Interviewer: The binder covers a largely hydrophobic sheet, and its bordering loops, on a putative CRISPR-associated protein Cas2 from Rhodospirillales.

The target is: MIVICLSDTADRFHGFLRSVMLNVHPGVYVSMDLDKGSRERIWDILTRWWEAEPRGMVLMIHRDTRKSMDLDLRSLGAPKRTIVDYDDHYALRRKATE

The starting design, a helical minibinder of 82 residues, is: HKKLTPEERRRREFLEEIRRKAYEQLKEKNPDIDEKELENMTEFLVYVMAKVMIKFPEGTYESMLSILREVVEEYSKWRKSQ

How are the variants judged?

Designer: Each is compared with the working design, the best so far. All structures and changes in binding are predictions, not measurements.

Interviewer: What does Asn40Leu do in the binder's second helix?

Designer: It ranks lower. Asparagine rests against target Met69, whereas leucine loses that contact and only grazes target Arg63 and Ser68, so the hydrophobic side chain apparently gains little burial.

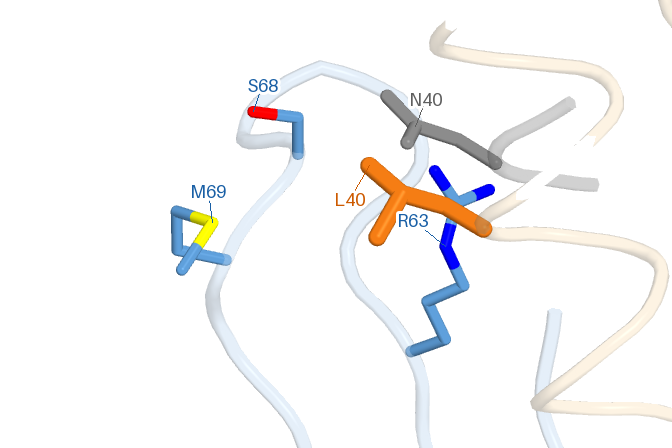
Asn40Leu near target Arg63, Ser68 and Met69, with the old side chain gray, the new one orange and target residues blue. Here and below, any dashes link polar atoms that lie close in one sampled model; the text counts only contacts that most of the models share.

Interviewer: And Arg19Asp, Ile67His and Glu74Thr together?

Designer: That design comes out far behind in the prediction. In the third helix, Ile67 normally meets target His25 and Glu74 meets target Leu22, while Arg19 in the first has no stable partner. The variant cannot be placed reliably, so its contacts offer no explanation.

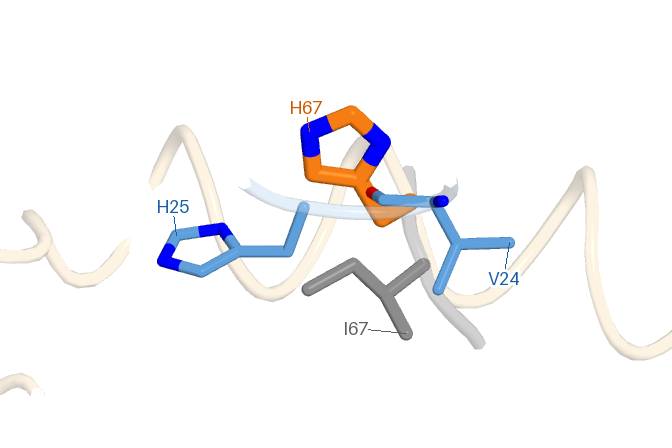
Ile67His beside target Val24 and His25.

Interviewer: What about Val48Tyr, in the second helix?

Designer: It is predicted to bind more weakly. Tyrosine keeps valine's contacts with target Val3 and Ile61, but the binder shifts and, despite gains elsewhere, its Phe56 leaves target Gly27 and Val28. The ring is probably too bulky here.

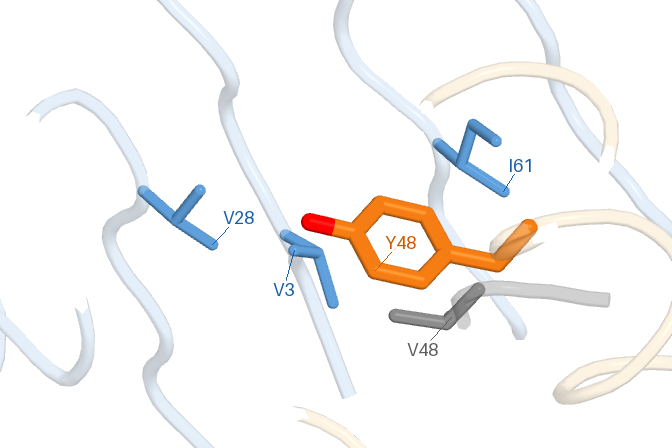
Val48Tyr with target Val3, Val28 and Ile61.

Interviewer: Does His1Lys matter?

Designer: The ranking is essentially unchanged. Neither residue at this end of the binder makes lasting contact with the target.

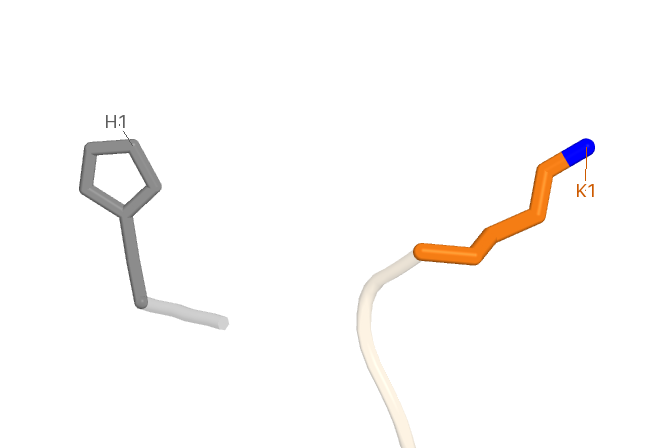
His1Lys, with the old binder laid onto the new pose and no target residue close enough to draw.

Interviewer: How does Glu43Met fare?

Designer: It comes out about level. Methionine reaches from the second helix to target Tyr90 and Arg94, where glutamate has no regular partner, yet the added contact brings no evident benefit.

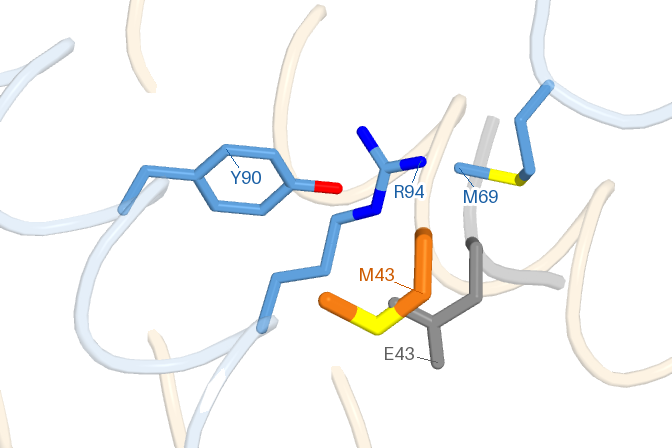
Glu43Met near target Met69, Tyr90 and Arg94.

Interviewer: And Ile67Ser?

Designer: It is predicted to destabilize the complex. Isoleucine's packing against target His25 gives way to contact with target Val24, including a backbone hydrogen bond, and the binder moves. That bond seems a poor substitute for nonpolar bulk. The start remains the working design.

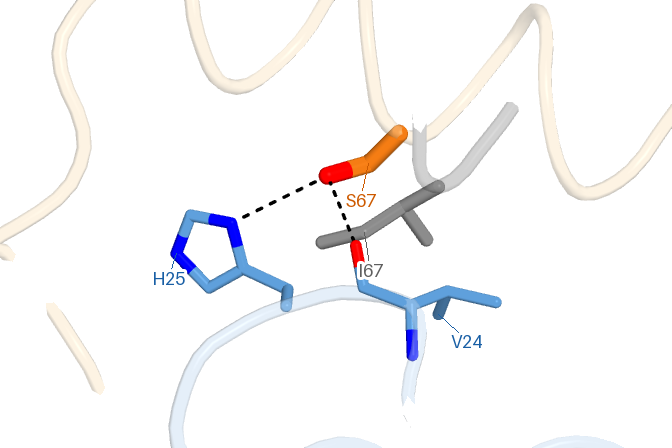
Ile67Ser beside target Val24 and His25.

Interviewer: What happens with Val48Leu?

Designer: It ranks higher and becomes the working design. Leucine keeps target Val3 but loses Ile61, while binder Met41 picks up target Arg63. A modestly longer aliphatic chain may fit where tyrosine does not, though the contacts alone do not explain the gain.

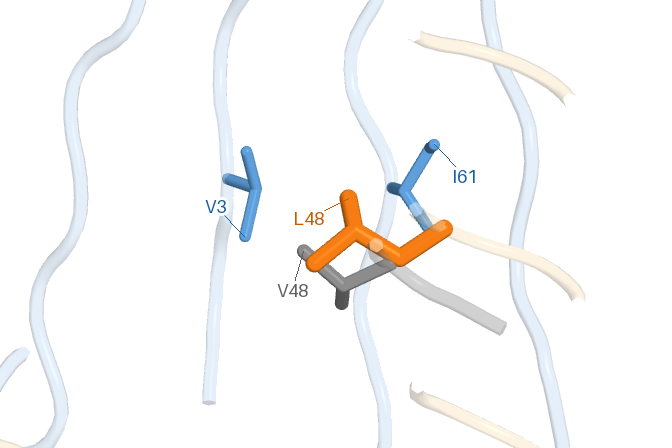
Val48Leu with target Val3 and Ile61.

Interviewer: Further along that helix, what about Lys55Leu?

Designer: This design is predicted to bind more tightly, and the mutation is kept. Both side chains lie against target Cys5, Met57 and Leu59. Lysine's hydrogen bond to the Met57 backbone disappears and the binder repositions, but leucine probably suits the patch because it covers it without burying a charge.

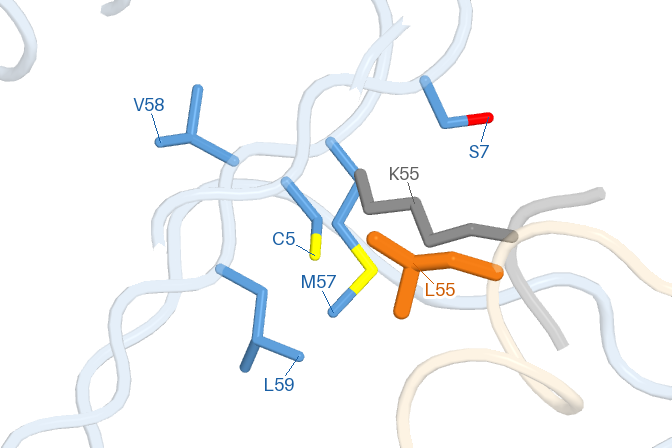
Lys55Leu among target Cys5, Met57 and Leu59.

Interviewer: Suppose Tyr47Phe, Leu48Met, Leu55Trp and Ser63Thr come together?

Designer: The combination is inferior by the score. Phe47 retains target Ile61 and Leu71, Met48 retains target Val3, Trp55 adds target Ser7, and Thr63 makes fuller contact with target His25. Crowding or the missing tyrosine hydroxyl could matter, but no single mutation can be blamed.

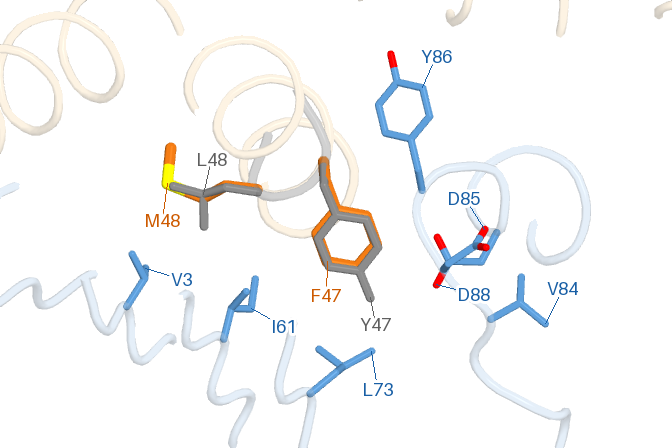
Tyr47Phe and Leu48Met near target Val3, Ile61 and Leu73.

Interviewer: What of Glu8Ile, Arg19Asp, Ala50Gly and Glu58Asp?

Designer: They rank about the same and are not kept. Position 8 loses its faint contact with target Tyr86 and His89, Asp19 and Gly50 merely brush target Arg93 and Tyr86 respectively, and position 58 stays unengaged. These sites look peripheral.

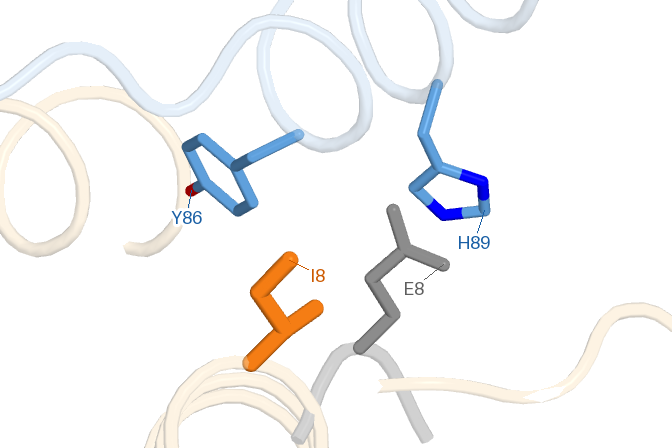
Glu8Ile near target Tyr86 and His89.

Interviewer: Glu70Lys reverses a charge in the third helix. What follows?

Designer: The prediction hardly moves, so the working design stands. Both residues lean on target Val24, and lysine adds a hydrogen bond to its backbone without apparent advantage.

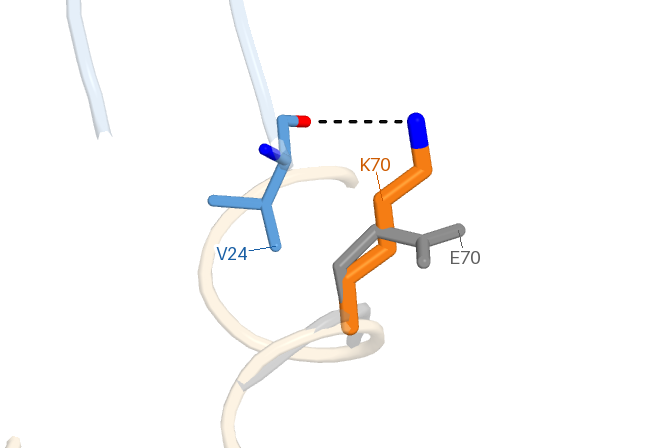
Glu70Lys beside target Val24.

Interviewer: And Arg12Tyr, Tyr47Arg and Glu74Lys?

Designer: That design ranks far lower. Tyr12 gains target Tyr90 and Arg93, and Lys74 still meets target Leu22. Arg47 forms a salt bridge with target Asp87 and a hydrogen bond to the Met69 backbone, but both it and binder Phe44 lose target Ile61. Uncovering that hydrophobic residue is a plausible cost, although the mutations are not separated.

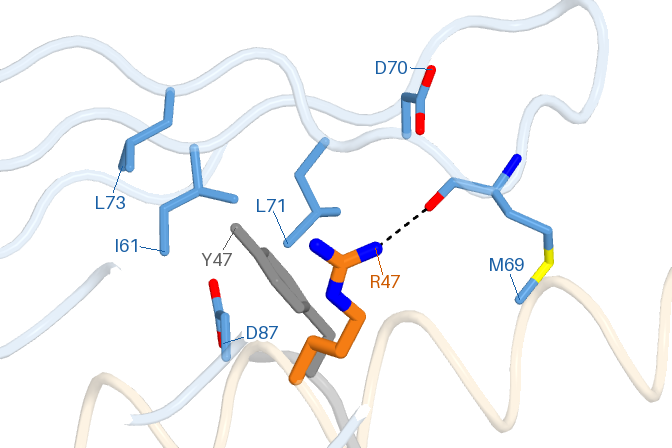
Tyr47Arg with target Ile61, Met69, Leu71 and Asp87.

Interviewer: How about Leu48Val, Glu70Lys and Trp78Gly?

Designer: They come out ahead in the prediction, and all carry forward. Val48 regains target Ile61, Lys70 stays on target Val24, and Gly78 gives up tryptophan's packing on target Met32 and Thr65, only skimming Met32. The binder shifts, bringing its Phe44 onto target Val3 and His62. That reseating may help, but the cause is unclear, since leucine outranks valine in the earlier background and Glu70Lys alone is neutral.

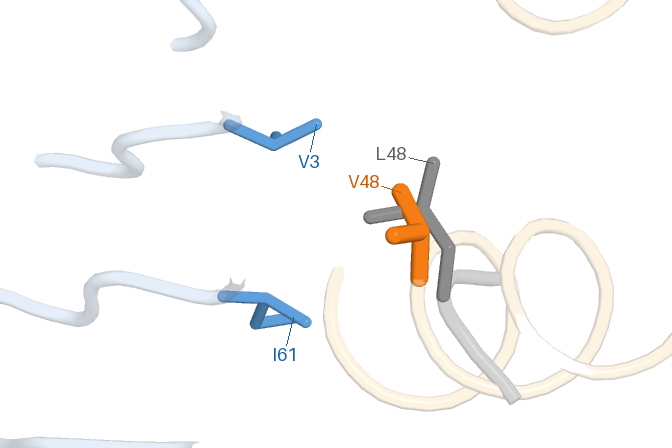
Leu48Val with target Val3 and Ile61.

Interviewer: What does Gly59Ile do in the loop before the third helix?

Designer: It is roughly equal by the score and is set aside. Isoleucine reaches target His25, which glycine does not, but that alone seems insufficient.

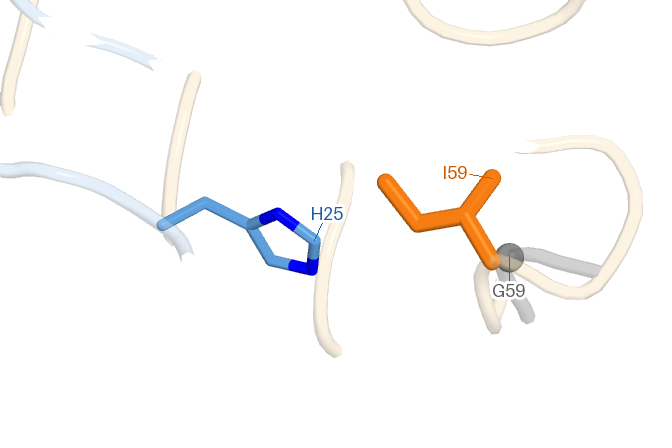
Gly59Ile beside target His25.

Interviewer: And Gly59Ile combined with Ser63Glu, Val71Leu and Gly78Trp?

Designer: Together they are predicted to stabilize the complex, giving a new working design. Ile59 and Glu63 settle against target His25, Leu71 adds target Val30 to its contact with Met1, and Trp78 again covers target Met32. Broader packing probably helps, but the credit belongs to the group.

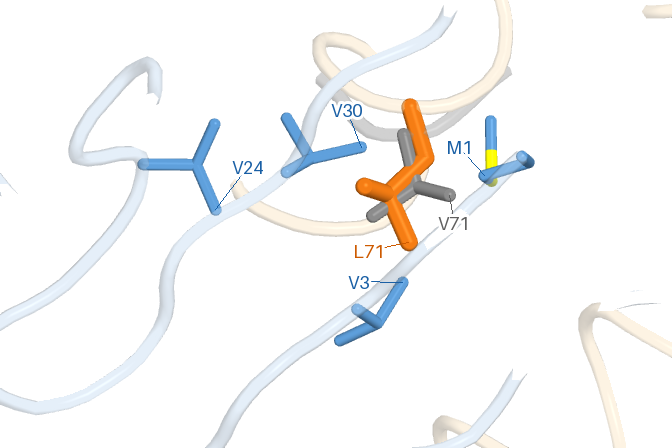
Val71Leu among target Met1, Val3, Val24 and Val30.

Interviewer: What comes of Trp78His?

Designer: Predicted binding stays much the same, so tryptophan remains. Histidine preserves the contact with target Met32 and adds a hydrogen bond to target Asp33, suggesting that either ring serves.

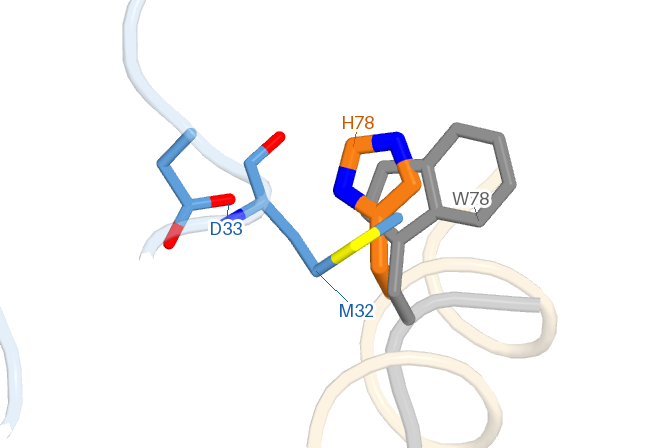
Trp78His near target Met32 and Asp33.

Interviewer: And Asn40Arg, Lys70Trp and Tyr75Phe?

Designer: That design is far inferior by the score. Beforehand, binder Lys70 hydrogen-bonds to the backbone of target Val24, while binder Asn40 and Tyr75 make only glancing contacts. The variant has no trustworthy placement, so the reason stays unresolved.

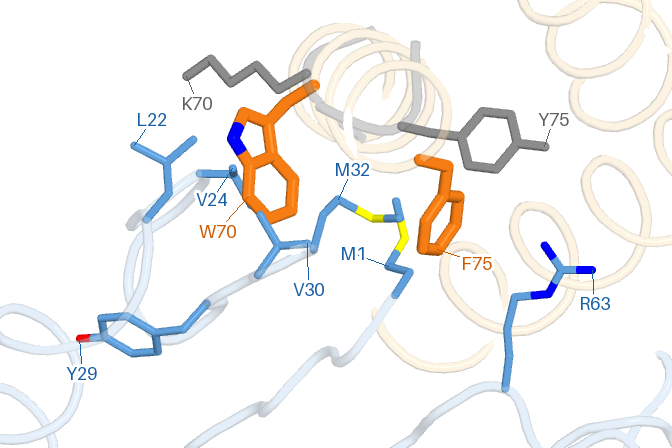
Lys70Trp and Tyr75Phe, laid onto the earlier design's pose, near target Met1, Val24, Met32 and Arg63.

Interviewer: Which design is best overall?

Designer: The one carrying Lys55Leu, Gly59Ile, Ser63Glu, Glu70Lys and Val71Leu, which ranks far higher than the start.

Its sequence is: HKKLTPEERRRREFLEEIRRKAYEQLKEKNPDIDEKELENMTEFLVYVMAKVMILFPEITYEEMLSILRKLVEEYSKWRKSQ

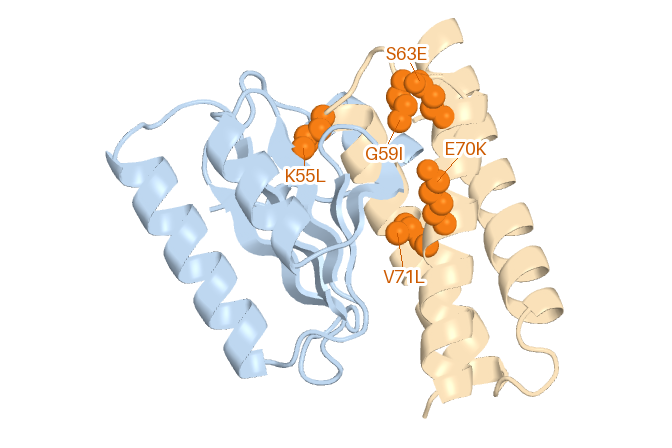
The final complex, with the target pale blue, the binder pale orange and side chains that differ from the start as orange spheres.

Interviewer: So what does this target want from a binder?

Designer: The predictions favor a hydrophobic second helix across the sheet. Binder Phe44 and Tyr47 lay aromatic rings over target Ile61 and Leu71. Position 48 suits valine or leucine against target Val3, depending on the other residues, and position 55 prefers leucine to lysine beside target Cys5, Met57 and Leu59. At the edge, binder Glu37 pairs with target Arg63.

The loop and third helix extend the cover, with binder Phe56 on target Val28, Ile59, Glu63 and Ile67 around target His25, and Leu71 on target Met1 and Val30. Binder position 70 accepts either charge, and 78 takes tryptophan or histidine.

The predictions disfavor leucine at binder position 40, tyrosine at 48, serine at 67 and, less certainly, arginine at 47. Extra peripheral contacts or hydrogen bonds tend to add little, especially when they come at the expense of hydrophobic packing.